A binder for this site on the epoxide hydrolase EphG had to satisfy two kinds of chemistry at once. Aliphatic and aromatic side chains, which are favorable to bury, lay among arginines, lysines and an aspartate, which need either water or a polar partner.

Target sequence: MTLADAPSTPVATEDPVAVASRFLDLLMAGDLDAAADLLAPDVIYINVSLPKIVGRERVRKVAKATLGRPSAGFEVYIHATGADGHVALNERTDVLTVGPFRTQFWVYGRFEVVDGQITVWRDSFDWLNITLASLRGLAGIAIPALRAKPPVA

Starting minibinder, 94 residues: DEKEIEKLFDKIRKILEKLEKLIDKALDSDDDDDDRLSNLLIFYQSFESQYQFAKVIFKSGNVKDKFLKKILKKLLKIGEEFLKIEEEAEKLFQ

The two are predicted to dock like this:
């Protein structure tokens, strides 16, 4: 089939919603290198609770250090999606598991997609929800006696 | 009161800036410890979240300044201790 001079219909790899959803699916599957390959080399990752991270290789390193751990799990439940040009928006629930800890929170994601690659990935969170989850994590770090440890002589 | 609270916020923001530099350095390192990078990110996330939530409480005016100062001083102390540990650890790996 020729594109018949009507290429206003985007190629599936350029559909920002499809690209963003595939990226999240790959992260959830633990296919971290495949997920990173959907990022532009100069991708800008903005997470409200992290410093801005620029560069695909930096984001790959973050993903491997966090989601690549044997005890880590990541689940994504997309509730709604929308698009505006090259921008995909999604409302989702993310679940991050690290050993015995399970953190579940709502996320509003913004993905800018150019030539089938994500150039901007911005996740926004409710500050109260993140703060409560963070306080529990901090308590275990700041006061080691609160951690369950086997006795050692 | 409000001037002291603003100074505490500024000190905590300075700690966040130093943590960002440590994270940048870890991200650019060829063989940095994944555990250290993970710990820096987890601490930063938690510390940033509490800083931002405290700013929301301050702007709301719904919490007494004395209570907010107490929280901010504790947060500052925790941040300073974490930085001290991470900066000494960095020296050991040079």
């Amino acid at each position: 089939m020729t594109l018949a001079d009507a290429p206003s219909t985007p190629v599936a790899t350029e559909d920002p919603v499809a690209v963003a959803s595939r990226f999240l699916d790959l992260l959830m599957a633990g296919d971290l290198d495949a997920a990173a390959d959907l990022l532009a080399p100069d991708v800008i990752y903005i997470n409200v609770s992290l410093p801005k991270i620029v560069g695909r290789e930096r984001v790959r390193k973050v993903a491997k250090a966090t989601l690549g751990r044997p005890s880590a799990g990541f689940e994504v439940y997309i509730h709604a999606t929308g698009a505006d040009g090259h921008v995909a928006l999604n409302e989702r629930t993310d679940v991050l598991t690290v050993g015995p800890f399970r953190t579940q929170f709502w996320v509003y994601g913004r993905f800018e997609v150019v030539d089938g690659q994500i150039t901007v990935w911005r996740d926004s969170f409710d500050w109260l929800n993140i703060t409560l989850a963070s306080l529990r994590g901090l308590a275990g770090i700041a006061i080691p006696a609160l951690r369950a440890k086997p006795p050692v002589a | 009161d409000e001037k002291e609270i603003e100074k505490l916020f500024d000190k905590i923001r300075k700690i966040l800036e130093k943590l960002e530099k440590l994270i940048d350095k870890a991200l650019d390192s060829d063989d940095d410890d994944d555990d250290r990078l993970s710990n820096l990110l987890i601490f930063y996330q938690s510390f940033e979240s509490q800083y931002q939530f405290a700013k929301v409480i301050f702007k709301s005016g719904n919490v007494k300044d004395k209570f907010l100062k107490k929280i901010l001083k504790k947060l500052l102390k925790i941040g300073e201790e974490f930085l001290k540990i991470e900066e000494e650890a960095e020296k050991l790996f040079q």

All structures and outcomes here were computed rather than measured, so every effect on binding is a prediction.

At the start, the binder's first helix lay against target Pro51, Ile53, Arg58 and Lys61. Its second helix ran from target Ala65 and Arg69, past Leu50, to Trp127, Leu128 and Thr131. Each mutant was made from the best design so far and compared with it.

Per the model, D28G/L41I/S46E/F53E probably lowered affinity for the target. Binder Asp28, in the first helix, had formed a salt bridge with target Arg58. In the second helix, Leu41 had rested on target Leu50 and Val62, Phe53 had covered target Leu128 and Thr131, and Ser46 had no stable partner. The mutant could not be placed reliably. Losing a salt bridge or putting a carboxylate against a leucine could each have been costly, but their effects could not be separated.

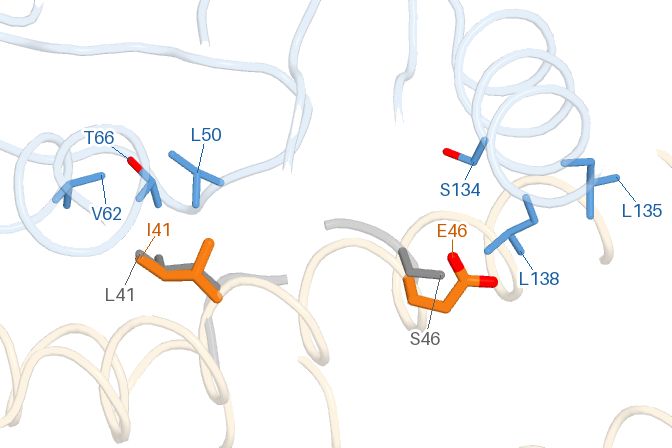
L41I and S46E near target Leu50, Val62, Thr66 and Ser134, with old side chains in gray, new ones in orange and target residues in blue. The close-ups each come from a single predicted structure, whose polar contacts are dashed; the text follows the consensus of the predictions, so the two can differ.

With I23V/L27E installed, the design was predicted to be a far inferior binder. In the first helix, Ile23 had touched target Pro51, and Leu27 had lain against target Ile53 and Arg58. No dependable bound structure emerged. Although glutamate can pair with arginine, the nonpolar bulk of leucine may have mattered more here, and the shorter valine may have added to the loss.

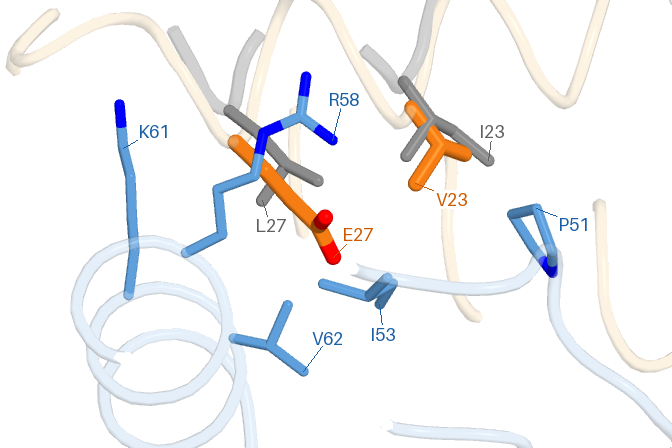
L27E and I23V, overlaid on the earlier design's pose, near target Pro51, Ile53 and Arg58.

The next mutant carried L27S alone, which badly hurt predicted binding and left the binder's placement uncertain. Serine is small and polar, and probably could not cover target Ile53 and the aliphatic stem of Arg58 as leucine had. Binder position 27 was thus sensitive even without an added charge.

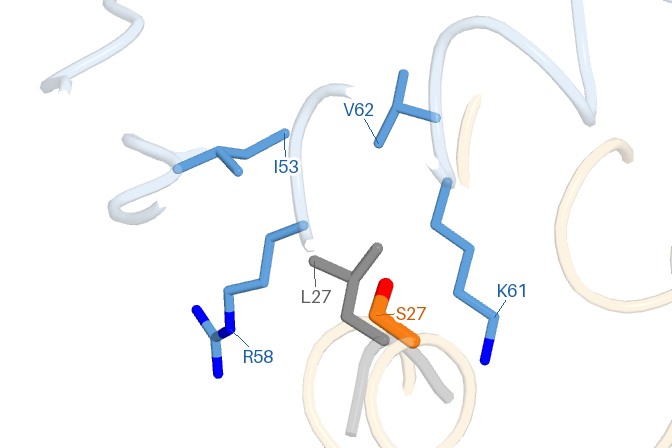
L27S, overlaid on the earlier design's pose, with target Ile53, Arg58, Lys61 and Val62.

Q52M rendered the binder less potent in the model. Gln52, in the second helix, had leaned on target Trp127, and the mutant had no reliable pose. Methionine often sits well against an aromatic ring, so the contacts did not explain this loss.

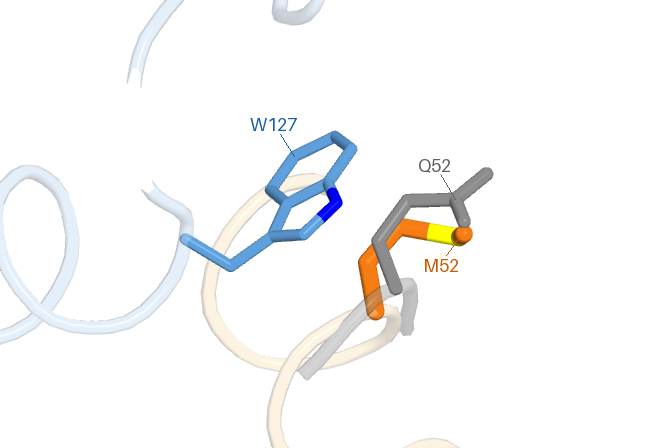
Q52M beside target Trp127.

The predicted outcome for S38F, compared with the still unchanged starting design, was a large gain. Ser38, in the second helix, had only grazed target Ala65 and Arg69, whereas phenylalanine settled against target Thr66, Arg69 and Val98. The ring probably filled space that serine had left open, burying nonpolar surface on the valine, the threonine methyl and the arginine stem. S38F was carried forward.

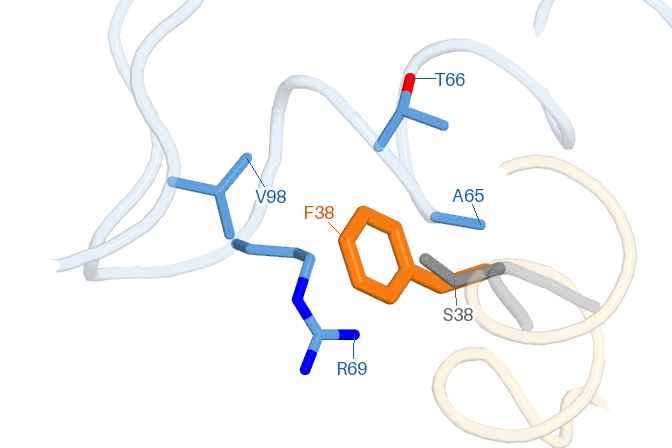
S38F among target Ala65, Thr66, Arg69 and Val98.

Incorporating E48Q/S49M boosted computed affinity. In the second helix, binder Ser49 had contacted only target Trp127 in the preceding design, while methionine also reached Ile130 and Thr131. Gln48 kept the glutamate's contact with target Trp127 but not the one with target Ser49. Elsewhere, binder Gln45 picked up target Leu50, and binder Phe53 met target Thr131. The longer, nonpolar methionine was a plausible source of the gain, although neither substitution was tested alone. Both were kept.

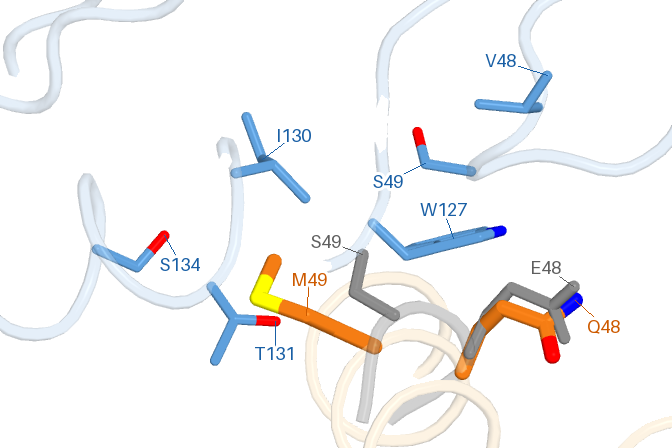
S49M and E48Q with target Ser49, Trp127, Ile130 and Thr131.

According to the model, L22K/Q45F/F53T/V56R probably raised affinity. In the second helix, Gln45 had hydrogen-bonded to target Ser49 and touched Leu50. Phenylalanine gave up that bond and nestled among target Leu50, Phe125, Trp127 and Ile130, a hydrophobic cluster well suited to a ring. Binder Thr53 lost the old phenylalanine's contact with target Leu128 but hydrogen-bonded to Thr131, and binder Arg56 formed a salt bridge with target Asp126 where valine had no steady partner. Position 22, in the first helix, stayed out of the interface.

Other contacts shifted too. Binder Leu27 gained target Val62 and binder Gln48 gained target Leu50, while binder Ile23 and Tyr44 both left target Pro51, the tyrosine also leaving target Ser49. No single substitution could be credited, and all four passed into the best design so far.

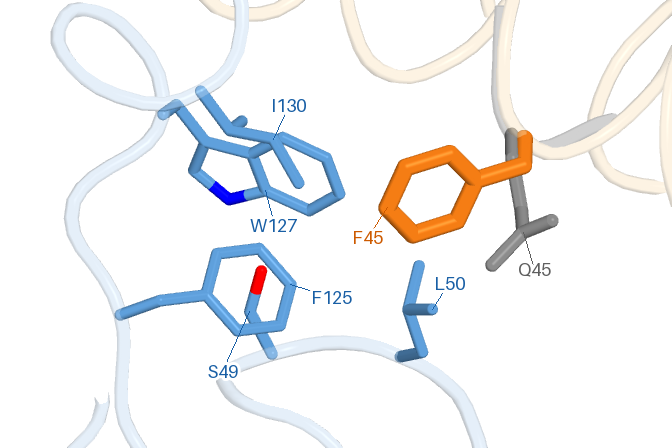
Q45F with target Ser49, Leu50, Phe125, Trp127 and Ile130.

With L16F/D34F in place, the design was expected to be a much poorer binder. Leu16, in the first helix, had made no lasting contact with the target, and Asp34, early in the second, had rested on target Ala65. The mutant gave no trustworthy complex. A larger side chain could have disturbed the binder's own packing at position 16 or crowded the interface at 34, and this mutant alone could not tell the two apart.

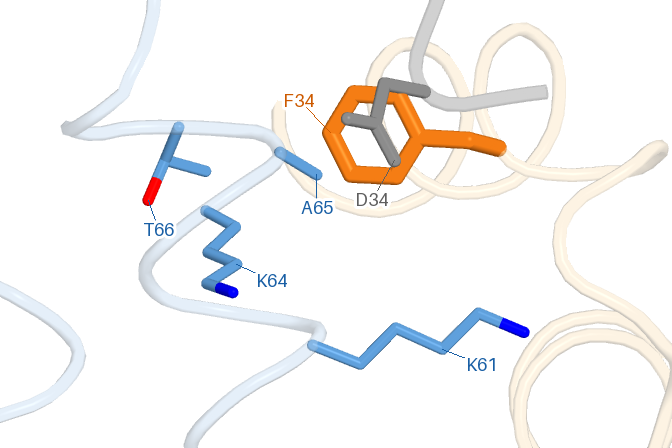
D34F, overlaid on the earlier design's pose, near target Lys61, Lys64, Ala65 and Thr66.

Next came D24E/D35N/L37H/M49I, which greatly weakened predicted binding. Binder Asp24, in the first helix, and Asp35, in the second, had paired with target Arg58 and Arg69, respectively. Binder Leu37 had lain on target Lys61 and Ala65, and binder Met49 had spanned target Trp127, Ile130, Thr131 and Ser134. The new contacts could not be assigned with confidence. A lengthened acid, a lost charge, a polar ring in place of leucine or the shorter reach of isoleucine could each have contributed.

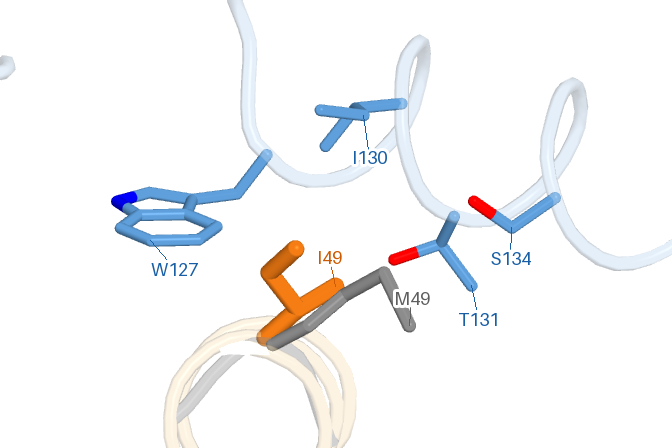
M49I, overlaid on the earlier design's pose, with target Trp127, Ile130, Thr131 and Ser134.

A26L/N39S left the binder neither more nor less potent in the model, and was not kept. Position 26, in the first helix, hydrogen-bonded to target Lys61 through the backbone, so leucine could presumably serve as well as alanine. Position 39, in the second helix, had no consistent partner as either asparagine or serine.

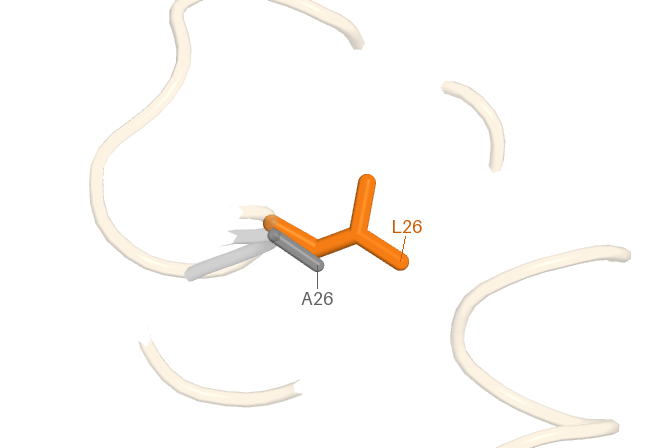
A26L, with no target residue close enough to be drawn.

Against the best design so far, the computed outcome for R56Y was a wash. The second helix lost its salt bridge to target Asp126, and the tyrosine lay against target Leu128 instead. Either one interaction made up for the other or neither was worth much. Arg56 stayed.

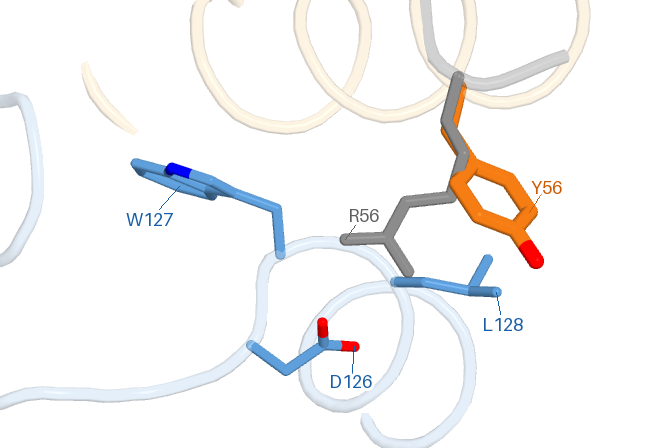
R56Y near target Asp126, Trp127 and Leu128.

Incorporating F47Q did not appreciably alter predicted affinity. Although it sat in the second helix among interface residues, position 47 did not steadily engage the target with either side chain, which probably explained the tolerance. The substitution was not adopted.

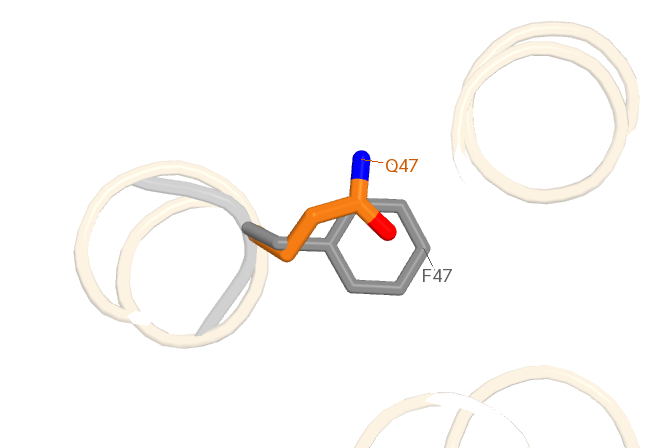
F47Q, with no target residue near enough to appear.

Per the model, D28P probably lowered affinity sharply. Binder Asp28 had formed a salt bridge with target Arg58 from the end of the first helix, and the mutant could not be positioned with confidence. Proline removes the charge, lacks a backbone NH and restricts the chain, so it may also have displaced neighboring Leu27 and the binder loop that met target Lys61.

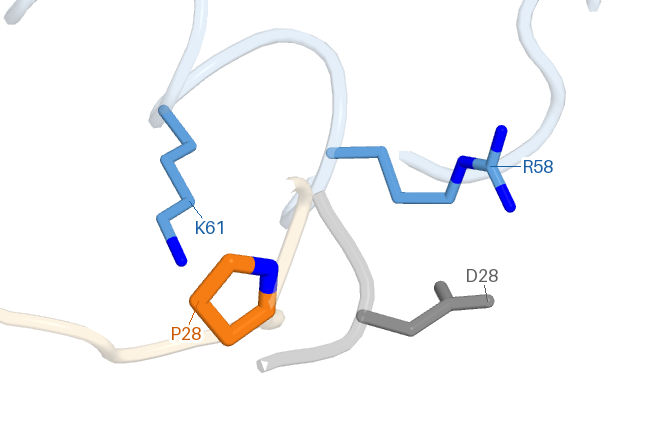
D28P, overlaid on the earlier design's pose, with target Arg58 and Lys61.

With D34F/R36Y installed, the design was predicted to be an equivalent binder, and neither substitution was carried forward. In the second helix, Phe34 touched target Lys61 and Lys64 as well as the aspartate's old partner, Ala65. Position 36 stayed out of contact, and binder Leu41 lost target Val62. The ring's wider contact brought no net benefit, but its acceptance here pointed to L16F as the likelier problem in L16F/D34F.

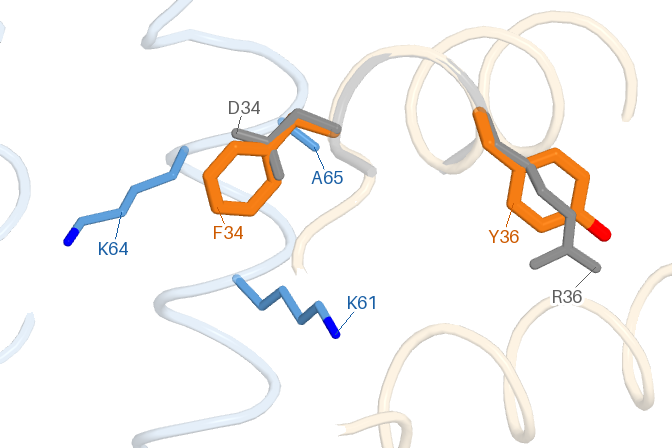
D34F and R36Y with target Lys61, Lys64 and Ala65.

Then came T53V/R56Q, which left predicted binding about the same. In the second helix, Val53 traded threonine's hydrogen bond to target Thr131 for nonpolar contact with both Leu128 and Thr131. Binder Gln56 lost the salt bridge to target Asp126 and merely brushed Trp127 and Leu128. Binder Leu41 and Met49 also slipped away from target Val62 and Ser134, respectively. Neither polar interaction appeared essential, and the best design so far was unchanged.

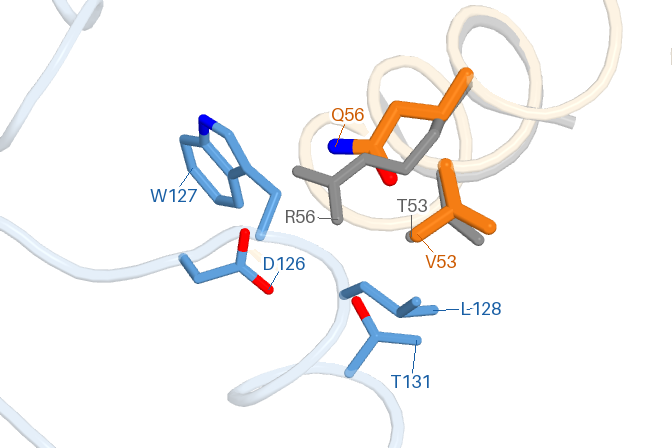
T53V and R56Q near target Asp126, Trp127, Leu128 and Thr131.

L27F/D34E/D35A/Y44S rendered the binder far less potent in the prediction. Binder Leu27 had fitted among target Ile53, Arg58, Lys61 and Val62. In the second helix, Asp34 had touched target Ala65, Asp35 had paired with target Arg69, and Tyr44 had covered target Leu50. No credible pose remained. Phenylalanine may have been too bulky for the leucine's place, but the lost charge at 35 and the lost ring at 44 were also candidates.

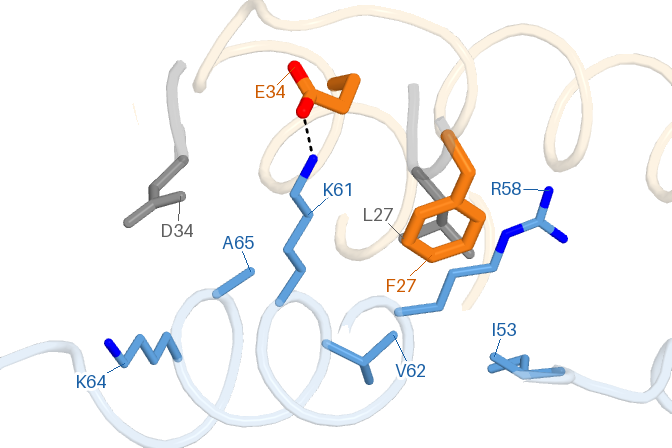
L27F and D34E with target Ile53, Arg58, Lys61, Val62 and Ala65.

The modeled outcome for E90D, relative to the best design so far, was a draw. This position in the third helix had no regular contact with the target before or after, and the substitution preserved its charge. Glu90 was retained.

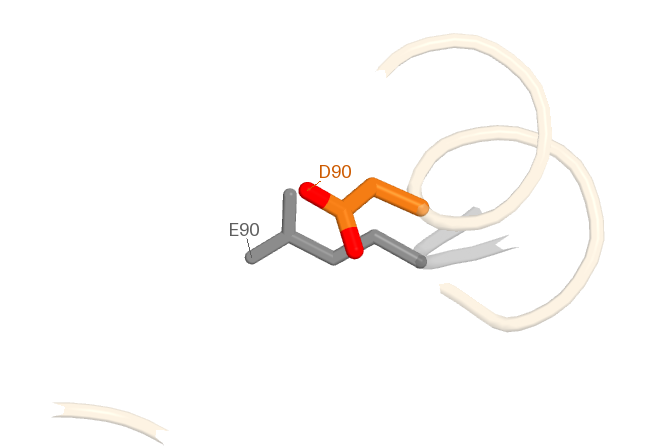
E90D, with no target residue within drawing range.

Incorporating L27A/D34E/Q48G/R56E greatly reduced predicted affinity, and no reliable complex was obtained. Alanine cut back the first-helix leucine that had met target Ile53, Arg58, Lys61 and Val62. In the second helix, Glu34 lengthened the side chain beside target Ala65, Gly48 removed one that had touched target Leu50 and Trp127, and Glu56 reversed the charge facing target Asp126. The loss fitted the known sensitivity of position 27, although charge repulsion or a helix loosened by glycine could have contributed.

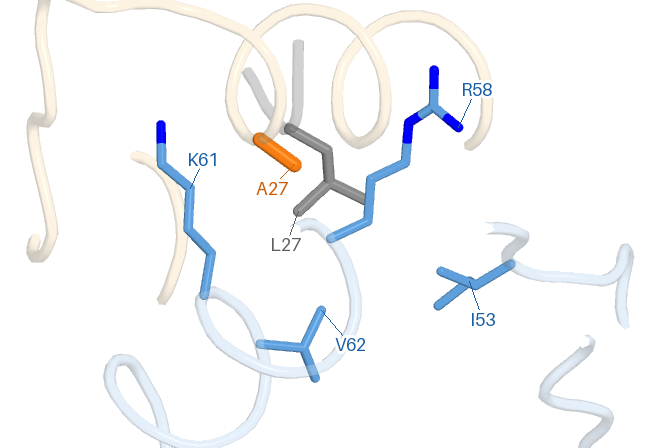
L27A with target Ile53, Arg58, Lys61 and Val62.

The best design overall combined L22K/S38F/Q45F/E48Q/S49M/F53T/V56R. It was predicted to bind far better than the starting design, and its interface was modeled with confidence.

Final sequence: DEKEIEKLFDKIRKILEKLEKKIDKALDSDDDDDDRLFNLLIFYFSFQMQYQTAKRIFKSGNVKDKFLKKILKKLLKIGEEFLKIEEEAEKLFQ

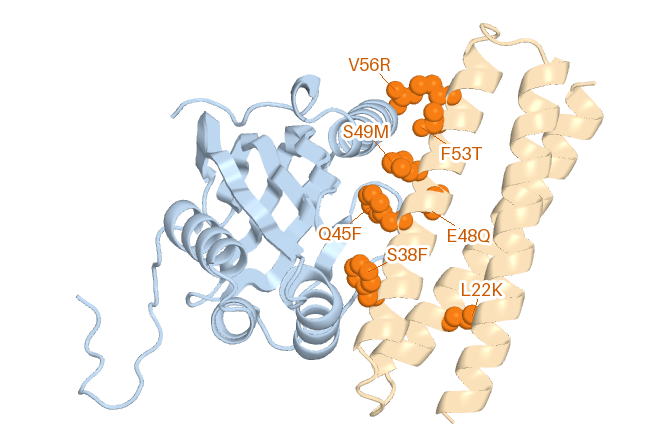
The whole final complex, with the target in pale blue, the binder in pale orange and side chains that differ from the start as orange spheres.

For this target, the predictions favored large nonpolar side chains at particular places along the binder's second helix. The clearest case was Phe38, which ended against target Ala65, Thr66 and Arg69. Phe45, in the target's Leu50, Phe125, Trp127 and Ile130 cluster, and Met49, reaching from target Trp127 to Ser134, fitted the same pattern, though each arrived with other substitutions. Added hydrophobicity was not favored everywhere: glutamine did better than methionine at binder position 52, and a ring at 34 brought no evident gain.

In the first helix, the predictions favored leucine at 27, against target Ile53, Arg58, Lys61 and Val62. Every mutant that replaced it fared far worse, although only serine was tested alone. They were also consistent with keeping binder Asp24 and Asp28 opposite target Arg58, and binder Asp35 opposite target Arg69. Binder position 53 accepted threonine or valine, and 56 accepted arginine, tyrosine or glutamine, while acids at either appeared only in losing combinations. The changes that the predictions most clearly disfavored were a small polar residue at 27 and proline at 28.